Designing a minibinder against a bacterial YdhG-like protein

The binder covers a stretch of strands on its target, a bacterial YdhG-like domain-containing protein, along with the adjoining loops and parts of helices. This surface mixes small and hydrophobic side chains with histidines and tyrosines, and has arginines along one edge.

The target sequence is: MTQYKADDLLNAMPDAVAELANRVRLTIMEHTPDCDEATIPAAKSIHYILQGPDYIPGPFLTLALTPRSIKLHFLYGDQLSDPDRLLEGFGGRQRIAAIQSVDDAQHPGLIGLIDQARKLRKR

The 68-residue starting binder is: MTEIEKLIKQIDKVLEEGVENTDKEELKEIVKATSDIIGMIDFDPDEMSKEEKKLFLALYRRELAEDN

Here is the predicted structure of the unmutated complex.
Amino acid sequence: MTQYKADDLLNAMPDAVAELANRVRLTIMEHTPDCDEATIPAAKSIHYILQGPDYIPGPFLTLALTPRSIKLHFLYGDQLSDPDRLLEGFGGRQRIAAIQSVDDAQHPGLIGLIDQARKLRKR
Amino acid sequence: MTEIEKLIKQIDKVLEEGVENTDKEELKEIVKATSDIIGMIDFDPDEMSKEEKKLFLALYRRELAEDN
């Protein structure tokens, strides 16, 4: 009973945000089928964790939600090649991709960033 | 010892001793400090349960050592 589900968080969000967030979740899980989801409802966030012997274990992506916005945080985004200029932010390591449409959620450049982020965690 | 190293030791103490045995305001400050360093989550630690705080700290403890 202490494990929180992403669906419970999304059911509390406006439908447009929940639908788009689900598209991002699908993109992440299709391109990182060996990750786990961990949800923190009060932080309105879904954390994607790599585990197993092939990875440096830990979170690598965080999907952060508000009633009006969806942002995918790349914890080591400063190390990623971003030819489509999808990432925002400066200083520190983290970068953020704002997701405003289904096209954003399925963007080949976003998929490329997710693949790079996963590969950074490989041993 | 750096501020990040001190924070990691505080987190390890919380996780070892249990969130229910940690002072409420101290736990809140540890979560806030971790969130500030991680820099990506827009949330209010006052709204998080002790279990949510525990989960957050457990997820990000290792990343503090790799992030400035």

All structures and binding effects here are computed, and none has been measured. Each mutant is made from the best binder so far, the working design, and compared with it. Edits always refer to the binder, which initially meets the target through the end of helix 2, the following loop and helix 3.

What happens with Glu63Gln? The binder's Glu63, in helix 3, rests against the target's Pro59 and Tyr76, hydrogen-bonds to that tyrosine and forms a salt bridge with Arg121. The prediction is essentially unchanged, and the working design stays. Glutamine keeps only the packing on Tyr76, so the salt bridge seems dispensable here.

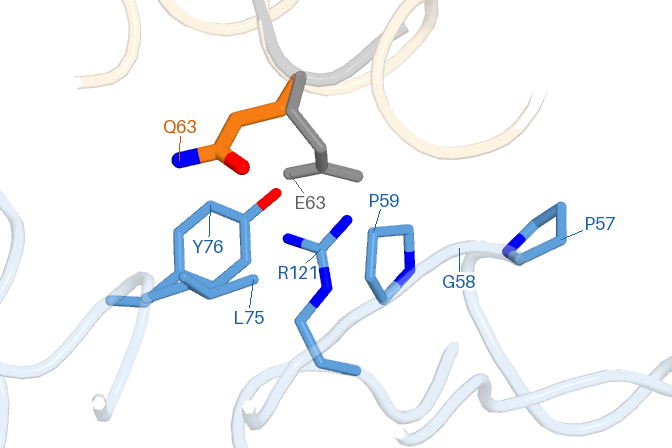
Glu63Gln near the target's Pro59, Tyr76 and Arg121, with the old side chain gray, the new one orange and target residues blue. Here and below, any dashes link polar atoms that lie close in one sampled model; the text counts only contacts that most of the models share.

How does Phe56Val fare? This helix 3 phenylalanine lies against the target's Ile40. The mutant is far less likely to bind, by the model, which finds no reliable placement for it. Valine is also hydrophobic, but is probably too short to replace the ring.

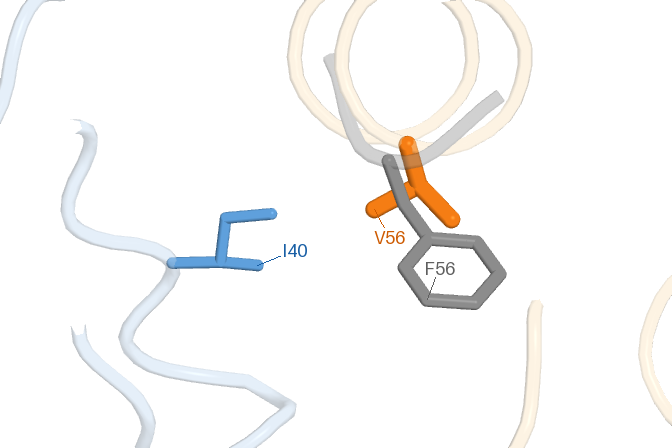
Phe56Val beside the target's Ile40.

What about Met40Ser/Leu59Ala? The binder's Met40, in the loop, touches the target's Thr62, while Leu59 in helix 3 sits on the strand residues Ala38, His47 and Ile49. The pair is predicted to weaken binding, and the bound arrangement becomes uncertain. Both edits remove nonpolar surface, and either could be responsible.

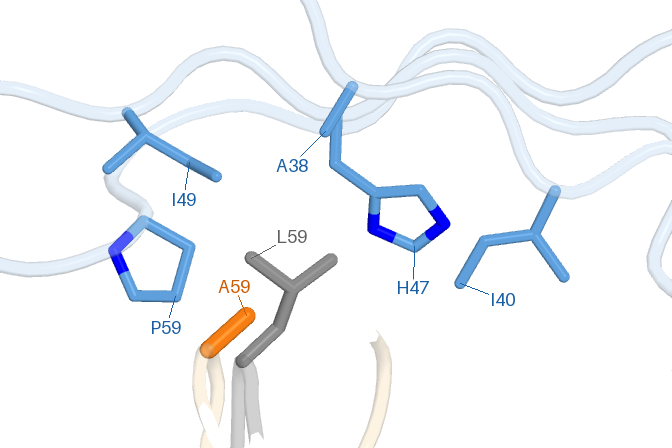
Leu59Ala with the target's Ala38, His47 and Ile49.

What does Tyr60Leu do? From helix 3, Tyr60 hydrogen-bonds to the target's His47 and Thr62 and packs against His47, Pro59 and Leu75. This mutant comes out far behind in the prediction, with no dependable bound structure. Leucine has neither the hydroxyl nor the flat ring, so it presumably gives up hydrogen bonding and fit together.

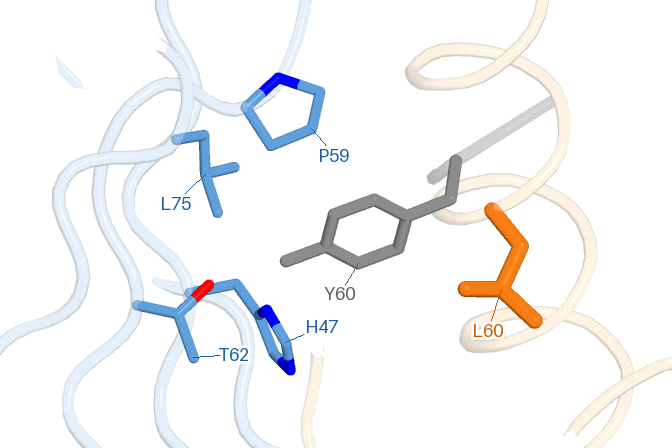
Tyr60Leu among the target's His47, Pro59, Thr62 and Leu75.

And Glu52Lys? Glu52, in helix 3, lies against the target's Tyr4, Ile40, Pro41 and Ala42, and hydrogen-bonds to the Ala42 backbone. The edit is predicted to diminish binding sharply, leaving the docking unresolved. A carboxylate can accept a hydrogen bond from a backbone NH and lysine's amine cannot, which may explain the loss.

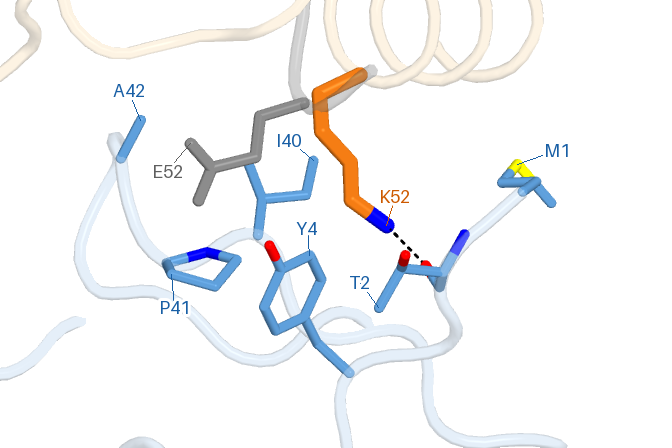
Glu52Lys near the target's Tyr4, Ile40, Pro41 and Ala42.

Where does Met40Ser/Leu59Glu land? Again the residues replaced are the methionine on the target's Thr62 and the leucine on its Ala38, His47 and Ile49. In the model it scores far below the working design and has no trustworthy placement. It differs from the earlier pair only at binder position 59, suggesting that a charge on this largely nonpolar patch costs more than a small side chain does.

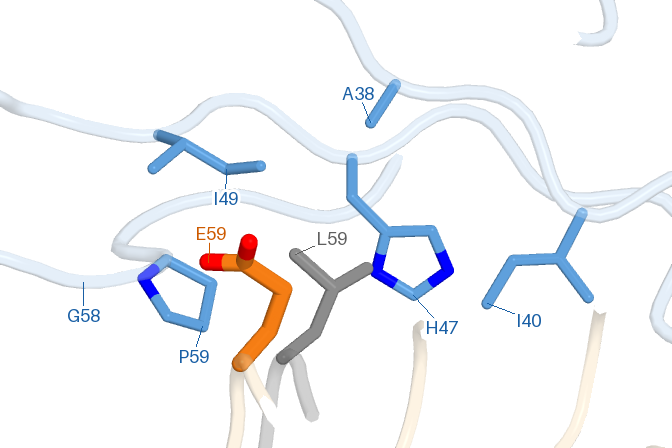
Leu59Glu with the target's Ala38, His47 and Ile49.

What comes of Leu55Ile/Leu59Ser? In helix 3, Leu55 touches the target's Ile40, one turn from Leu59 on Ala38, His47 and Ile49. The mutant comes out behind in the prediction, and its position on the target is unclear. The edits cannot be separated, although all three mutants that replace Leu59 have fallen behind.

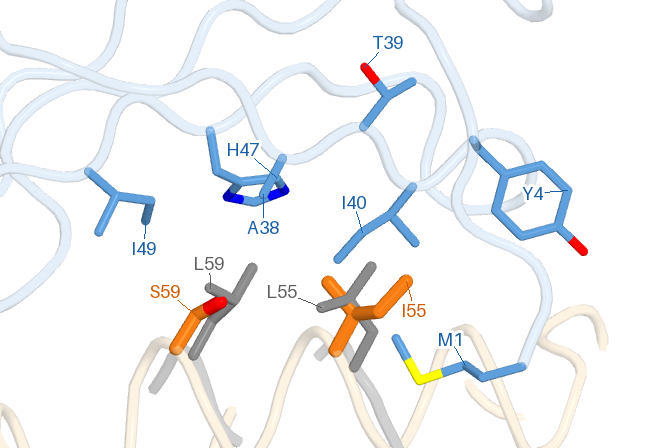
Leu55Ile/Leu59Ser near the target's Ala38, Ile40, His47 and Ile49.

What would you expect of Arg62Gln? The binder's Arg62, in helix 3, leans on the target's Pro57 and lies close to its Arg123. The edit is predicted to strengthen binding, and this mutant becomes the working design. Glutamine only grazes Pro57, while the binder's Met40 picks up the target's His47. Relief of repulsion between the two arginines is the likely reason.

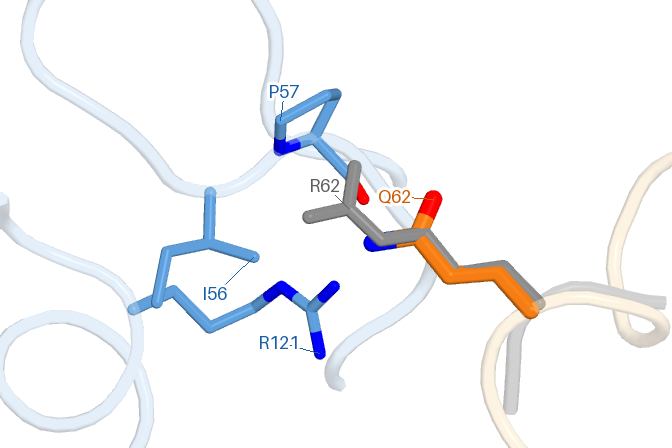
Arg62Gln beside the target's Ile56, Pro57 and Arg121.

How about Tyr60Lys? The tyrosine hydrogen-bonds to the target's His47 and Thr62 and nestles against Pro59 and Leu75. By the model, the mutant is less likely to bind. Lysine keeps just the Thr62 bond. Some neighbors gain contacts, but the binder's Glu63 loses its bonds to the target's Tyr76 and Arg121. A polar tip may recover part of what leucine lacks, without replacing the ring.

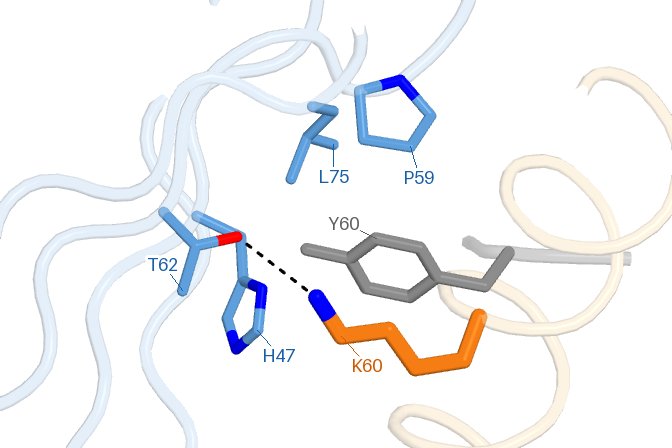
Tyr60Lys among the target's His47, Pro59, Thr62 and Leu75.

What does Leu55Ala bring? It alters only the leucine that touches the target's Ile40. Binding is predicted to weaken, and no clear complex emerges. A lone methyl group probably leaves Ile40 poorly covered.

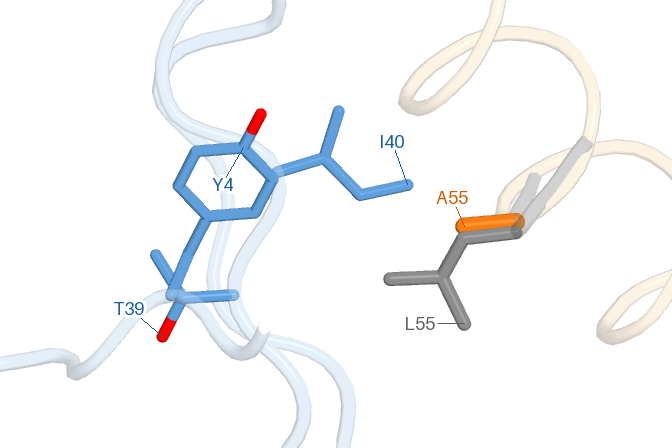
Leu55Ala near the target's Tyr4 and Ile40.

Then what about Leu55Phe, at the same contact with the target's Ile40? It scores below the working design in the prediction. The ring reaches the target's Met1 and Ala38 as well as Ile40, and other contacts appear, but the binder's Glu52 loses the target's Pro41. The extra bulk may disturb its neighbors, so more contacts need not mean a better fit.

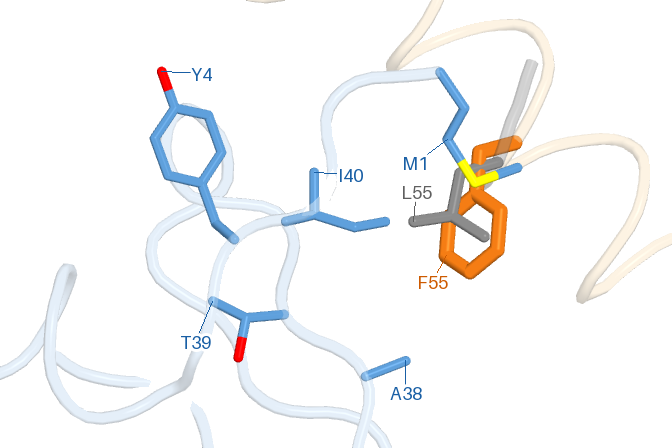
Leu55Phe with the target's Met1, Ala38 and Ile40.

What follows from Asp42Phe? The binder's Asp42, in the loop, has no consistent contact with the target. The edit is predicted to boost binding greatly and is carried forward. The ring settles on the target's strand residues Ser45, Thr62, Ala64 and His73. Elsewhere, the binder's Leu55 gains the target's Tyr4, and Met40 lets go of His47. Small side chains beside a histidine plausibly make a shallow seat that suits an aromatic ring much better than a carboxylate.

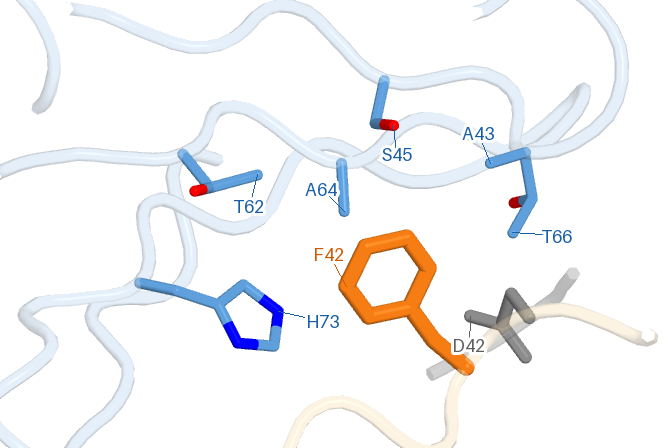
Asp42Phe with the target's Ser45, Thr62, Ala64 and His73.

What is the effect of Glu47Lys? This loop glutamate only brushes the target's Ala42. The model puts the mutant far behind. Lysine brushes Ala42 too, but the binder's Phe42 loses the target's Ser45 and Thr62, while Phe43 gains His47. Reversing the charge may shift the loop and partly unseat Phe42.

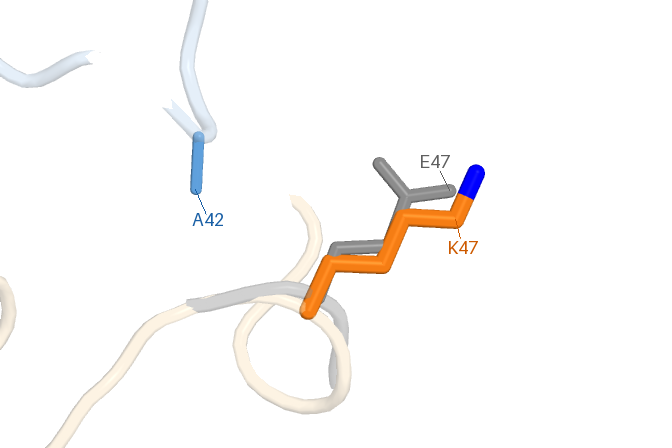
Glu47Lys beside the target's Ala42.

How does Glu63Asn compare? Glu63 currently touches the target's Pro59, hydrogen-bonds to Tyr76 and pairs with Arg121. The edit is predicted to diminish binding. Asparagine bonds to Tyr76 and the Pro59 backbone, and the binder's Glu66 takes up the bridge to Arg121. Since glutamine gave up that bridge without penalty earlier, these contacts do not readily explain the drop.

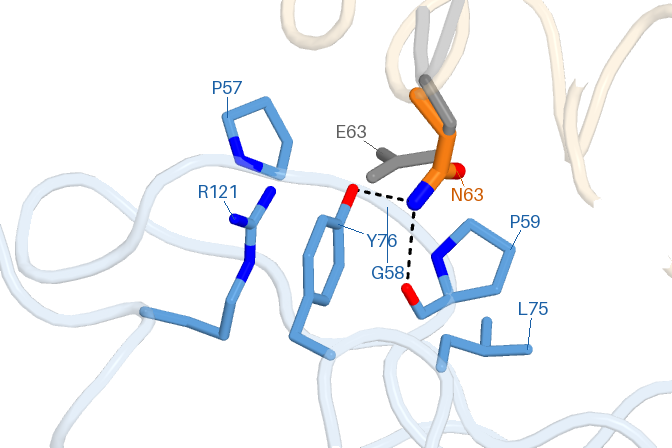
Glu63Asn near the target's Pro59, Tyr76 and Arg121.

What about Met40Leu, where the loop methionine rests on the target's Thr62? The two designs come out about level in the prediction, so methionine stays. Leucine contacts the target's His73 and Leu75 instead, apparently trading one nonpolar contact for others of similar worth.

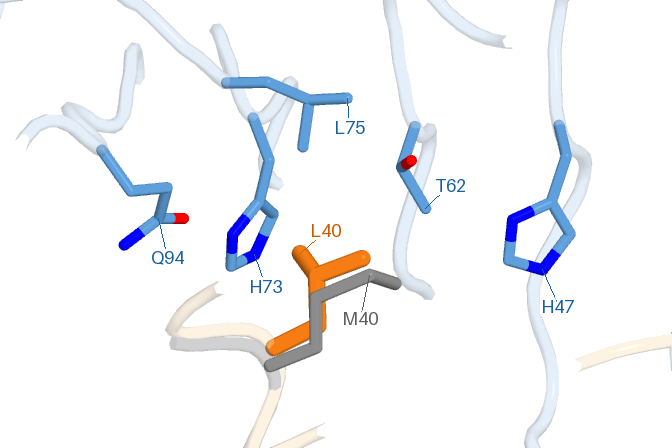
Met40Leu near the target's Thr62, His73 and Leu75.

What happens with Glu63Asn/Asp67Asn? Glu63 engages the target's Pro59, Tyr76 and Arg121, whereas Asp67, at the end of helix 3, has no lasting partner. The mutant comes out ahead in the prediction, and both edits join the working design. Asn63 bonds to Tyr76 and Asn67 just reaches the target's Arg93, while the binder's Gln62 gains Ile56 and Glu66 bridges to Arg121. Because Glu63Asn alone falls behind, Asp67Asn makes the difference in this pairing, though it is untested alone and its faint contact explains little.

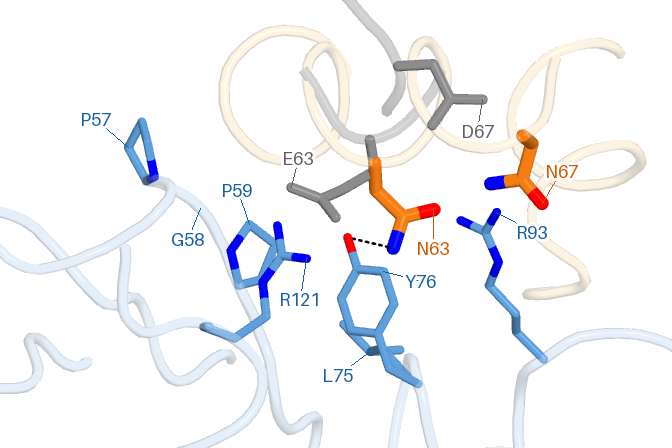
Glu63Asn/Asp67Asn near the target's Tyr76, Arg93 and Arg121.

How does Met48Gln do? This loop methionine lies against the target's Ala42. The mutant is much less likely to bind, by the model, and cannot be placed with confidence. Glutamine is similar in length, so the contact probably depends on a nonpolar side chain.

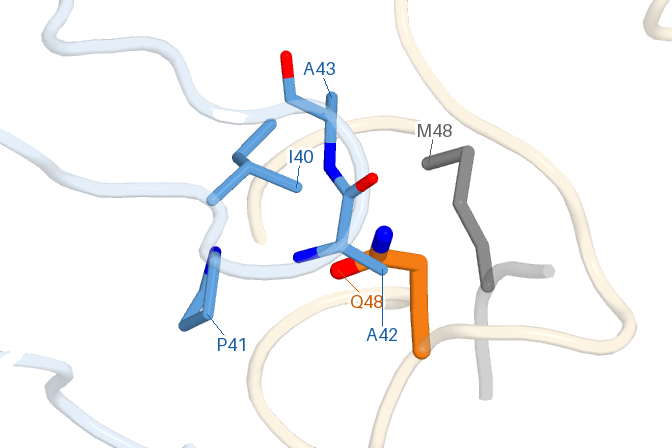
Met48Gln, laid onto the earlier design's pose, near the target's Pro41, Ala42 and Ala43.

And Gln62Phe? The binder's Gln62 now rests on the target's Ile56. Predicted binding weakens greatly, with no settled pose. Phenylalanine is uncharged like glutamine, so avoiding positive charge is evidently not enough. A rigid ring may crowd this target loop.

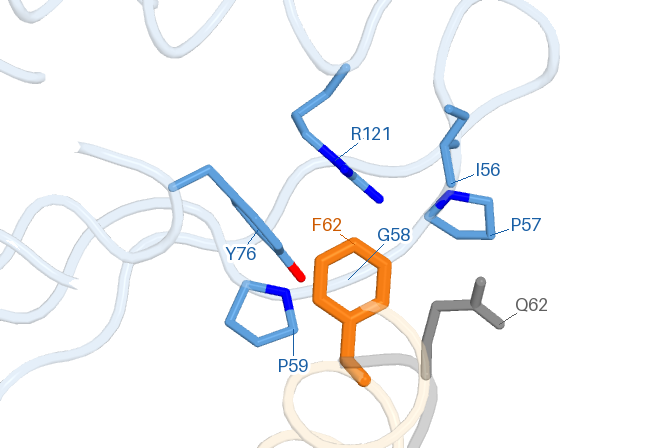
Gln62Phe near the target's Ile56, Pro57 and Pro59.

What does Ser35Ile do? Ser35, in helix 2, makes no regular contact with the target. The mutant scores below the working design in the model. Isoleucine finds no partner either, although the binder's Phe43 gains the target's Ile40 and His47. The contacts do not account for this result.

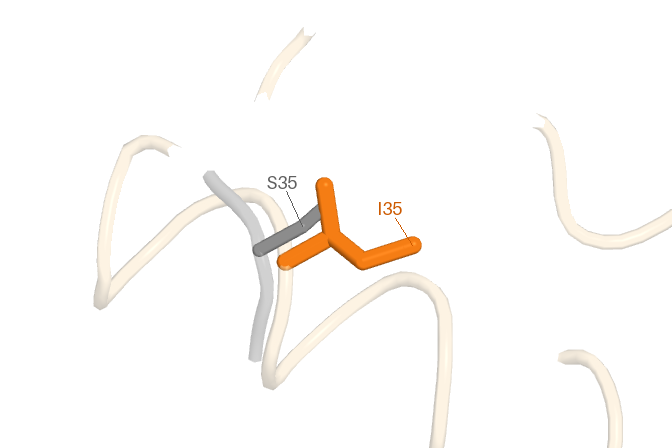
Ser35Ile, with no target residue close enough to be drawn.

The best design overall carries Asp42Phe/Arg62Gln/Glu63Asn/Asp67Asn. It is far more likely to bind than the starting binder, by the model, and its interface is predicted with confidence.

Its sequence is: MTEIEKLIKQIDKVLEEGVENTDKEELKEIVKATSDIIGMIFFDPDEMSKEEKKLFLALYRQNLAENN

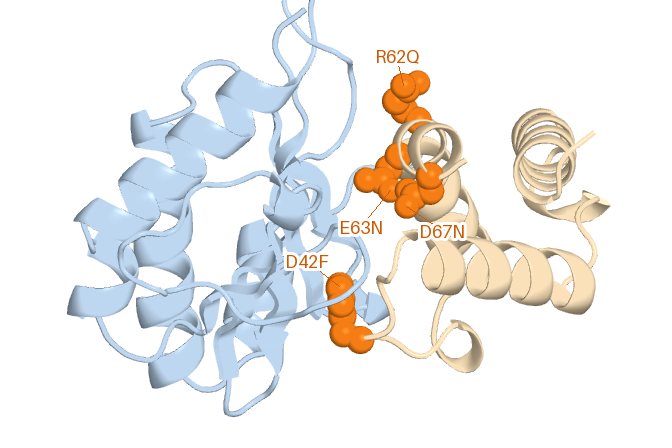
The whole final complex, with the target pale blue, the binder pale orange and side chains that differ from the start as orange spheres.

What, then, does this target want from a binder? The predictions favor well-fitted hydrophobic side chains along helix 3: Leu55 and Phe56 on the target's Ile40 and, judging from paired edits, Leu59 on Ala38, His47 and Ile49. They also favor Tyr60, with its ring and its hydrogen bonds to the target's His47 and Thr62, and Glu52 against the Ala42 backbone. In the binder's loop, they favor Phe42 over the target's Ser45, Thr62, Ala64 and His73, nonpolar Met48 on Ala42, and either methionine or leucine at position 40.

Toward the target's arginine-bearing edge, the predictions favor neutral polar residues on the binder, namely Gln62 and Asn63 together with Asn67, while Glu66 supplies the salt bridge to Arg121. They argue against arginine or phenylalanine at binder position 62, lysine at 47 or 52, glutamate at 59, isoleucine at 35, shrinking the hydrophobic anchors, and enlarging Leu55 simply to add contacts.